# Fitting a nanobody to a 5-oxoprolinase subunit B protein

This site asks a binder to do two kinds of chemistry at once. Aromatic rings and prolines offer nonpolar surface to cover, while a nearby arginine needs polar partners to replace the water that binding strips away. The target is a 5-oxoprolinase subunit B family protein from Actinomycetes, possibly a single domain of it, and the binder is a nanobody. No experiment stands behind these structures or outcomes; all are computed predictions.

Target sequence: PEATPDPVVLPVVFDGPDLAEVARLVGLAVPELVRALTAAELTVAFGGFAPGFGYLTGLLPELHVPRRATPRTRVPAGAVALAGEFAGVYPRASPGGWQLVGRTDAVLFDVQREPPALLRPGVPVRFREVS

Starting nanobody: QVQLQESGGGLVQPGGSLRLSCAASGFTVSRAEMGWFRQAPGKEREFVAASSSFDGYINYADSVKGRFTISTDNAKNTVYLQMNSLNSGDTAVYYCAASPFPAINPFDAGEYAYWGQGTQVTVSS

This is the structural model for those sequences.
């Protein structure tokens, strides 16, 4: 059988403070939104912002949402977030206005690891719902 | 090939006004996130303002809020910074910056891929 590239699977608890608002914006019930996010076949398009961050592409256009008008003063590390066509995971606490849909305990950057960054350009990524 | 060119800096008295311009080439301002940063002698570069074409986001540093206005003219592929009620604390080199992606932390200069050469603003006392 043909080998397929294994995606990085990020375990996500979809309990983000913007989850309900994102669902309303895209016209889905929250469970439908979570299913759509977990079905998305994402790819790391670019790194940036901070070590371990990657801009994830591959969301269906129906799931594209704007950032919050006023950024939060502190978004915790591990926050799973959406802005425009992109998804991403905050690798450390910082200010930010991306819509927060969930959280992950995945370690995105670890200087003891080779390579240190989990999310590198071209890497396929999937979200998996966990409790 | 991407180039940002600032203009409009100069010497101004306290309380005065200046409008900075940043002409872009090699990309389209209407498909970018644009920012202004400044750096005073002996200080770290600091965020001034950002405007995003991705979602209409606009934000200002607290120190300039109410006095400065960022705006864009898509037909001229140009971003502006209108600076009013200037004081000596506004003396700095002002830099135009751009990103092809919406910033996670718009206050962080590292989010911006492209930079102009800067234009000097001096508020004399």
């Amino acid at each position: 059988p043909e080998a397929t590239p294994d995606p990085v699977v990020l375990p996500v608890v979809f309990d983000g403070p913007d989850l309900a608002e994102v669902a309303r914006l895209v016209g889905l019930a929250v469970p439908e939104l979570v299913r759509a996010l977990t079905a998305a076949e994402l790819t790391v398009a670019f790194g940036g912002f901070a070590p371990g961050f990657g801009y994830l592409t591959g969301l269906l256009p129906e799931l594209h949402v704007p950032r919050r008008a006023t950024p939060r003063t502190r978004v915790p590390a591990g926050a799973v977030a959406l802005a425009g066509e992109f998804a991403g995971v905050y690798p450390r606490a910082s200010p930010g206005g991306w819509q927060l849909v969930g959280r992950t305990d995945a370690v995105l950057f670890d200087v003891q690891r080779e390579p240190p960054a989990l999310l590198r350009p071209g890497v396929p990524v999937r979200f998996r719902e966990v409790s | 090939q991407v180039q940002l060119q600032e203009s409009g800096g100069g010497l101004v008295q306290p309380g005065g006004s200046l409008r900075l311009s940043c002409a872009a080439s090699g990309f389209t301002v209407s498909r970018a996130e644009m920012g202004w940063f400044r750096q005073a002698p002996g200080k770290e570069r600091e965020f001034v303002a950002a405007s995003s074409s991705f979602d209409g986001y606009i934000n200002y540093a607290d120190s300039v809020k109410g006095r400065f206005t960022i705006s864009t003219d898509n037909a001229k592929n140009t971003v502006y910074l209108q600076m009013n009620s200037l004081n000596s604390g506004d003396t700095a080199v002002y830099y135009c910056a751009a990103s092809p992606f919406p910033a996670i932390n718009p206050f962080d200069a590292g989010e911006y891929a492209y930079w102009g050469q800067g234009t000097q603003v001096t508020v004399s006392s």

Numbering runs sequentially along each chain and follows no antibody scheme. At the start, the binder's Glu33 in CDR1 and Ser52, Asp55 and Tyr57 in CDR2 surround target Arg67. CDR3 lies across the target's Phe46, Tyr55, Phe86 and Tyr90, in strands, and Phe49, Phe53, Pro95 and Trp98, in loops. Each design mutates the best sequence so far, called the parent.

## 1. F101A/E111K

Relative to the parent, F101A/E111K is predicted to disfavor complex formation. In the parent's CDR3, Phe101 nestles against target Phe46, Tyr55 and Phe86, and Glu111 rests on target Phe49. The variant cannot be placed reliably on the target. Removing a ring from an aromatic cluster is a plausible cause, but the charge reversal comes with it, so neither can be blamed alone. The starting sequence remains the parent.

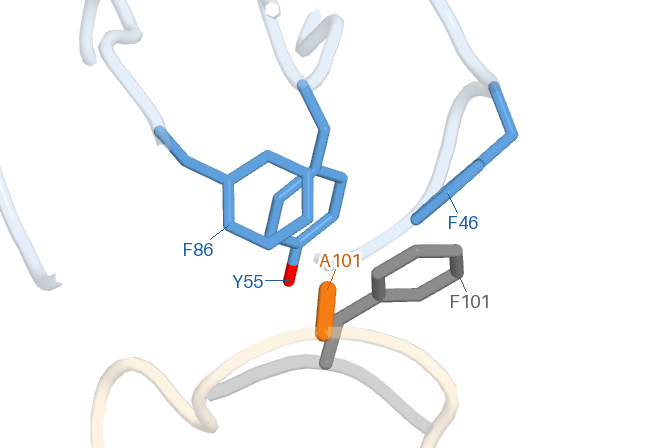
F101A beside target Phe46, Tyr55 and Phe86, with the old side chain gray, the new one orange and target residues blue. Each close-up shows one of several predicted models, with close polar atoms joined by dashes; the text goes by what most predictions agree on, which may be fewer bonds.

## 2. N105G

Against the target, the N105G variant is predicted to perform worse than the parent. The binder's Asn105, in CDR3, lies against target Pro95, and with glycine there the model finds no dependable binding geometry. Glycine removes the side chain and frees the backbone, so it may both give up a contact and loosen the loop. The mutation is dropped.

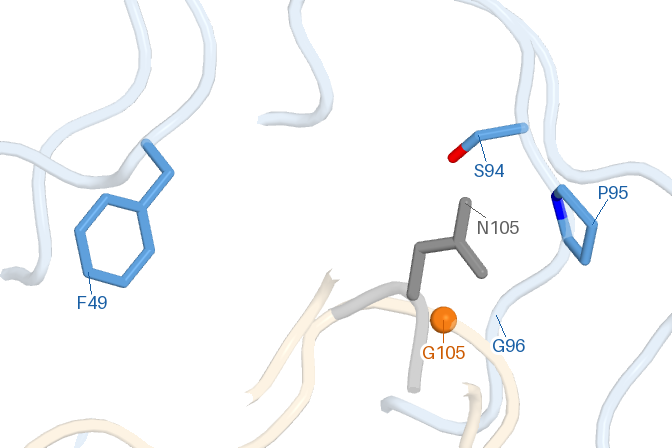
N105G near target Phe49, Ser94, Pro95 and Gly96.

## 3. Y57F

With Y57F, binding is expected to increase relative to the parent. This CDR2 ring lies against target Arg67 and Pro71 both before and after losing its hydroxyl. Elsewhere, binder Phe107 reaches target Pro71, and binder Ala113 meets target Phe49 as Glu111 eases away from it.

An aromatic face suits both the flat guanidinium of arginine and the ring of proline. The hydroxyl has no evident hydrogen-bond partner on the target, so removing it may lower the cost of shedding water. Y57F is carried forward.

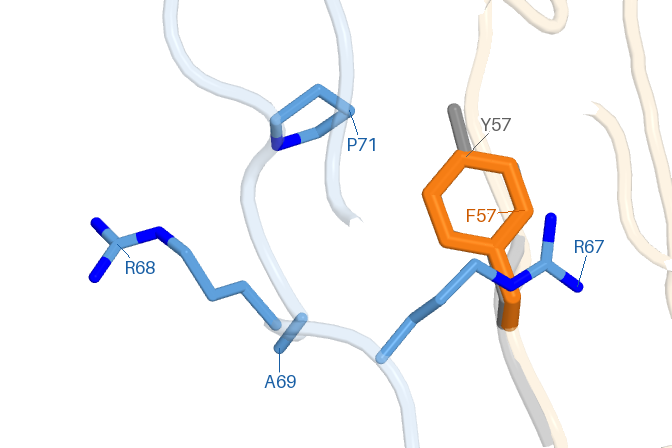
Y57F with target Arg67, Arg68, Ala69 and Pro71.

## 4. D55W

Per the model, D55W probably lowers affinity by a large margin. In the parent's CDR2, Asp55 touches target Pro66 and Arg67, forms a salt bridge with that arginine and hydrogen-bonds to its backbone. The tryptophan variant has no trustworthy bound arrangement. An indole cannot reproduce the carboxylate's interactions and may also be too bulky, though this design cannot separate the two effects. Asp55 stays.

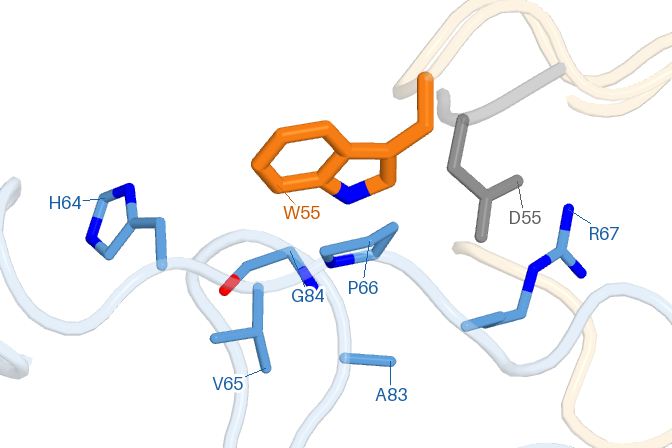
D55W among target His64, Val65, Pro66, Arg67, Ala83 and Gly84.

## 5. E111L

Predicted engagement of the target by the E111L variant wanes. Binder Glu111 only grazes target Phe49 and Tyr55 in this parent, whereas leucine settles against Phe49. That looks like a sensible nonpolar pairing, so the contacts do not explain the result. Glutamate may help through solvation or the shape of CDR3, and it is retained.

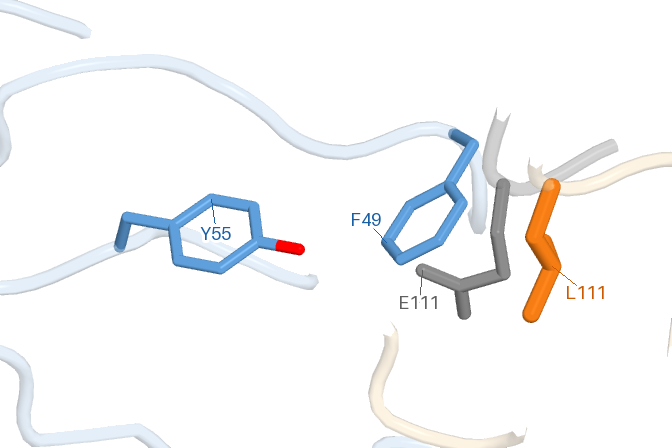
E111L next to target Phe49 and Tyr55.

## 6. F57I

All told, the F57I variant is predicted to bind far more weakly than the parent. The binder ring that covered target Arg67 and Pro71 is gone, and the model cannot settle on a complex. Isoleucine is hydrophobic too, but it branches close to the backbone and has no flat face, suggesting that shape matters here. The parent is unchanged.

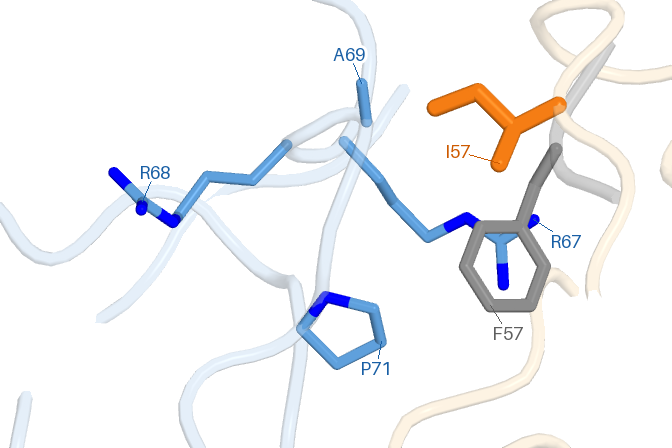
F57I alongside target Arg67, Arg68, Ala69 and Pro71.

## 7. D55N

Relative to the parent, D55N seems in the model to strongly disfavor complex formation. Asparagine is about the size of aspartate and can still hydrogen-bond, but it cannot form the salt bridge to target Arg67. No convincing docked structure emerges. Since bulk hardly changes, the negative charge at binder position 55 is probably what matters. The mutation is discarded.

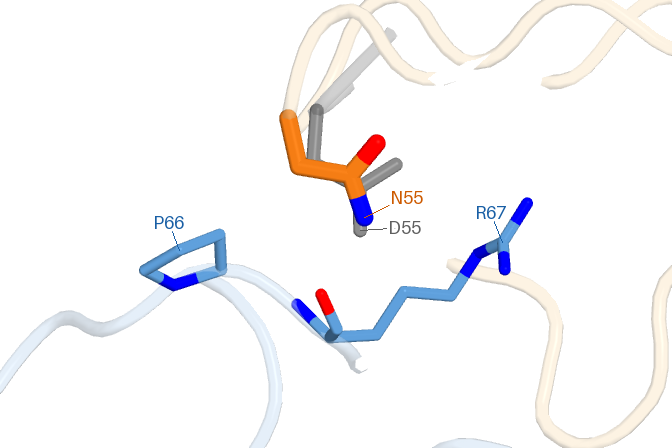
D55N beside target Pro66 and Arg67.

## 8. A103M

The A103M variant is predicted to perform worse against the target than the parent. This CDR3 position hydrogen-bonds through its backbone to target Arg67 and Trp98, and methionine keeps those bonds. Around it, binder Ile104 gains contact with target Phe49 but loses a backbone hydrogen bond to target Tyr90. Binder Pro102 also leaves target Ala83, and binder Phe107 leaves target Pro95. The long side chain may nudge the loop out of place without adding a contact of its own. The parent keeps its alanine.

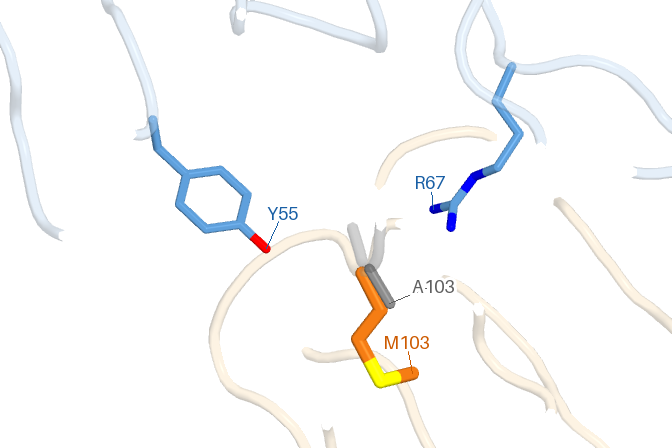
A103M with target Tyr55 and Arg67.

## 9. D55R

Once D55R is introduced, binding is expected to fall far below that of the parent. A positive charge replaces the binder carboxylate that paired with target Arg67, and the bound orientation becomes uncertain. Repulsion is likely, but the neutral replacements also fare very badly, so losing the carboxylate may be explanation enough. Asp55 is kept.

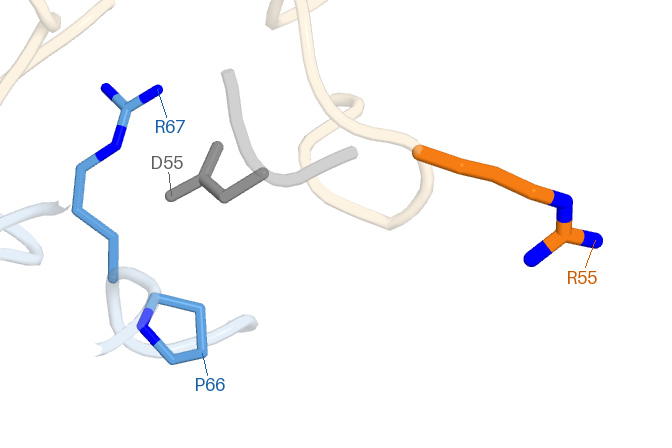
D55R, laid onto the parent's pose, near target Pro66 and Arg67.

## 10. F57L

According to the model, F57L probably lowers affinity for the target. Leucine still touches target Arg67 but contacts Ala69 in place of Pro71. CDR3 shifts too: binder Ile104 gains target Phe49 and trades its hydrogen bond to target Tyr90 for a backbone bond with target Gly97. Binder Phe107 and Ala113 lose target Pro95 and Phe49, respectively.

Leucine costs less than isoleucine, yet neither matches phenylalanine. The likely reason is that a flat ring spans the arginine and proline better, and Phe57 stays.

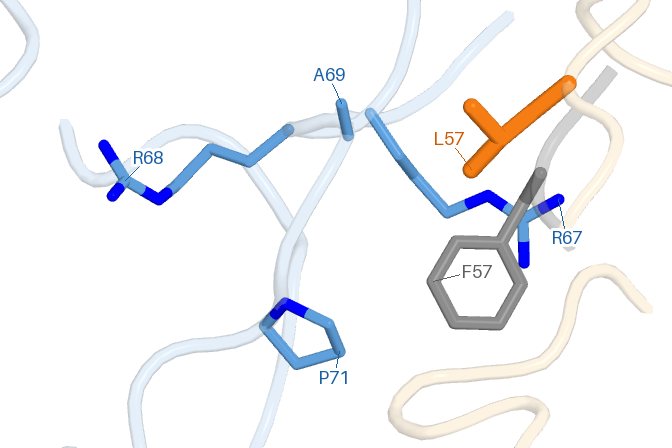
F57L with target Arg67, Arg68, Ala69 and Pro71.

## 11. A103T

Modelled engagement of the target by the A103T variant intensifies. The binder's backbone hydrogen bonds to target Arg67 and Trp98 persist, and nothing new appears. In fact, binder Phe101 loses target Phe86, binder Pro102 loses target Ala83, and binder Ile104 loses its hydrogen bond to target Tyr90.

The contacts therefore do not account for the gain. Threonine, compact and branched, may steady the loop in a way that neither alanine nor methionine does. The Ala83 and Tyr90 losses also occur with A103M, so they are unlikely to explain that design's decline. A103T joins Y57F in the parent.

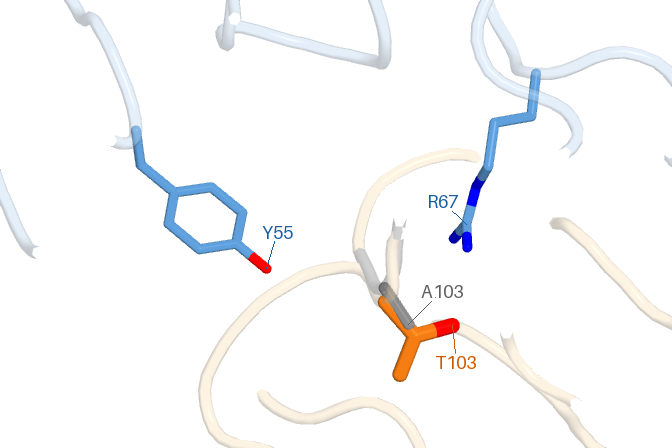
A103T next to target Tyr55 and Arg67.

## 12. N59Q/F107M

Overall, the N59Q/F107M variant is expected to bind more weakly than the parent. In CDR2, Asn59 hydrogen-bonds to the backbone of target Ala69 and touches target Pro71, while the longer glutamine only brushes Pro71. In CDR3, Phe107 contacts target Pro71 and Pro95, while methionine finds no consistent partner. Binder Phe57 also slips off Pro71, although binder Ile104 gains a backbone bond to target Gly97.

Uncovering the prolines is a plausible cost, but it cannot be divided between the mutations. Neither is kept.

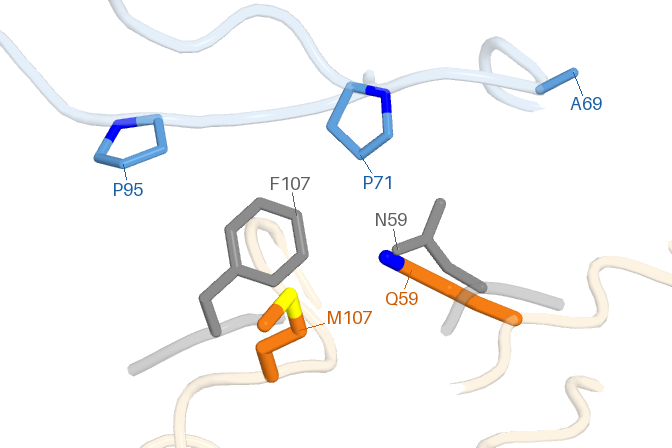
N59Q/F107M around target Ala69, Pro71 and Pro95.

## 13. I104V/F107Y

Compared with the parent, I104V/F107Y is predicted to favor complex formation. Binder Val104 occupies the same cluster as isoleucine, made of target Phe49, Phe53, Tyr90 and Trp98. Binder Tyr107 preserves the ring contacts with target Pro71 and Pro95.

With the partners unchanged, the contacts give no clear reason for the gain. Valine might fit with less strain, or the new hydroxyl might suit a partly exposed position, but neither mutation is tested alone. Both enter the parent.

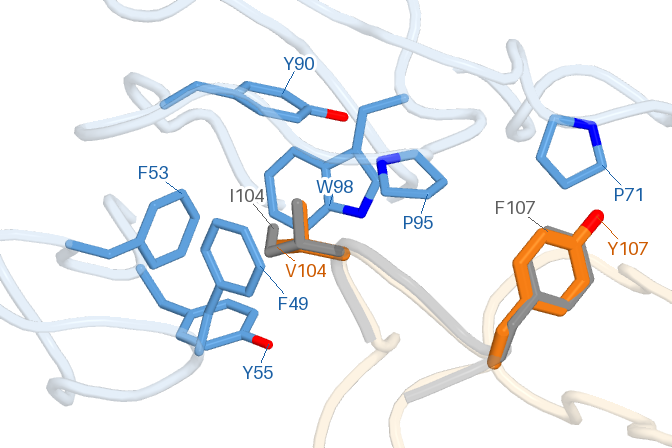
I104V/F107Y amid target Phe49, Phe53, Tyr55, Pro71, Tyr90, Pro95 and Trp98.

## 14. F57K/N105Q

Against the target, the F57K/N105Q variant is predicted to perform far worse than the parent. Binder Phe57 had covered target Arg67 and Pro71, and binder Asn105 had touched target Pro95, but the variant yields no credible complex. Lysine removes the ring and brings positive charge near the arginine, which would fit the earlier results at position 57. Glutamine may contribute as well, and both mutations are dropped.

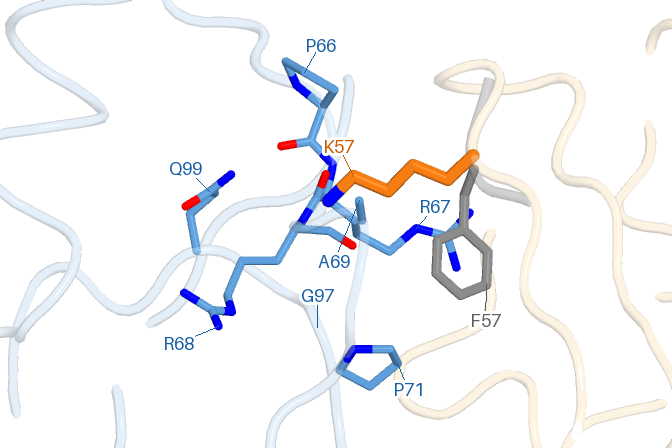
F57K, laid onto the parent's pose, near target Pro66, Arg67, Ala69 and Pro71.

## 15. N59M/E111L

With N59M/E111L, binding is expected to decrease sharply relative to the parent. Binder Asn59 now only skims target Ala69, Thr70 and Pro71, and methionine makes firmer contact with Pro71. Binder position 111 touches target Phe49 as either glutamate or leucine.

These contacts do not explain so large a decline. E111L alone was unfavorable in an earlier parent and probably contributes, while the share of N59M is unknown. The parent stands.

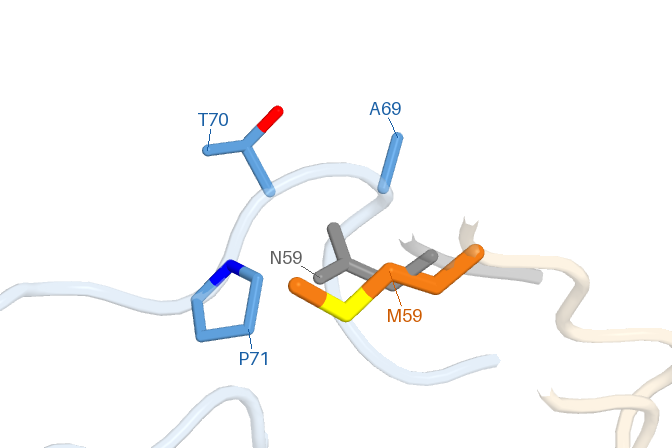
N59M beside target Ala69, Thr70 and Pro71.

## What this target wants

The best design is design 13, which carries Y57F/A103T/I104V/F107Y. It is predicted to bind far better than the starting nanobody, and its interface is modelled with confidence.

Final nanobody: QVQLQESGGGLVQPGGSLRLSCAASGFTVSRAEMGWFRQAPGKEREFVAASSSFDGFINYADSVKGRFTISTDNAKNTVYLQMNSLNSGDTAVYYCAASPFPTVNPYDAGEYAYWGQGTQVTVSS

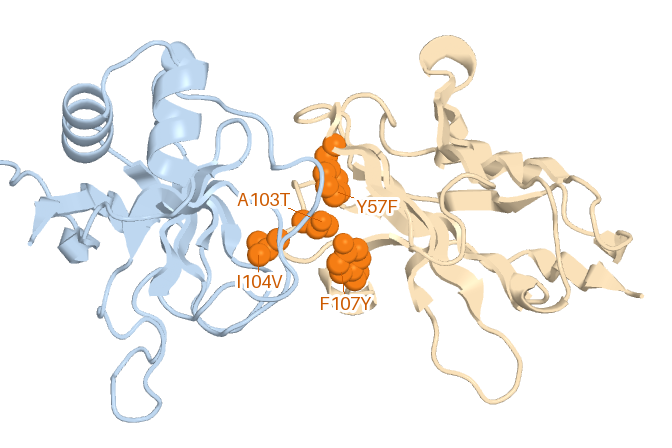
The final complex, with the target pale blue, the binder pale orange and side chains that differ from the start as orange spheres.

Around target Arg67, the predictions favor a carboxylate at binder position 55 and an aromatic ring at 57, where phenylalanine does best and also covers target Pro71. Binder Glu33 and Ser52 add a salt bridge and a hydrogen bond to the arginine, though neither is varied here.

In CDR3, the predictions favor a compact residue at 103, preferably threonine, whose backbone bonds to target Arg67 and Trp98. The binder's Phe101 and Pro102 meet target Tyr55 and neighboring rings, Val104 fills the aromatic cluster around target Phe53 and Trp98, and Tyr107 bridges target Pro71 and Pro95. The evidence for the side chains at 101, 104 and 107 comes only from paired mutations, and Pro102 is untested.

The predictions argue against removing the binder's charge at 55, replacing its ring at 57 with an aliphatic chain, or placing methionine at 103 or glycine at 105. They also favor keeping Glu111 and, less certainly, Asn59: hydrophobic replacements there can add contact and still lower predicted affinity.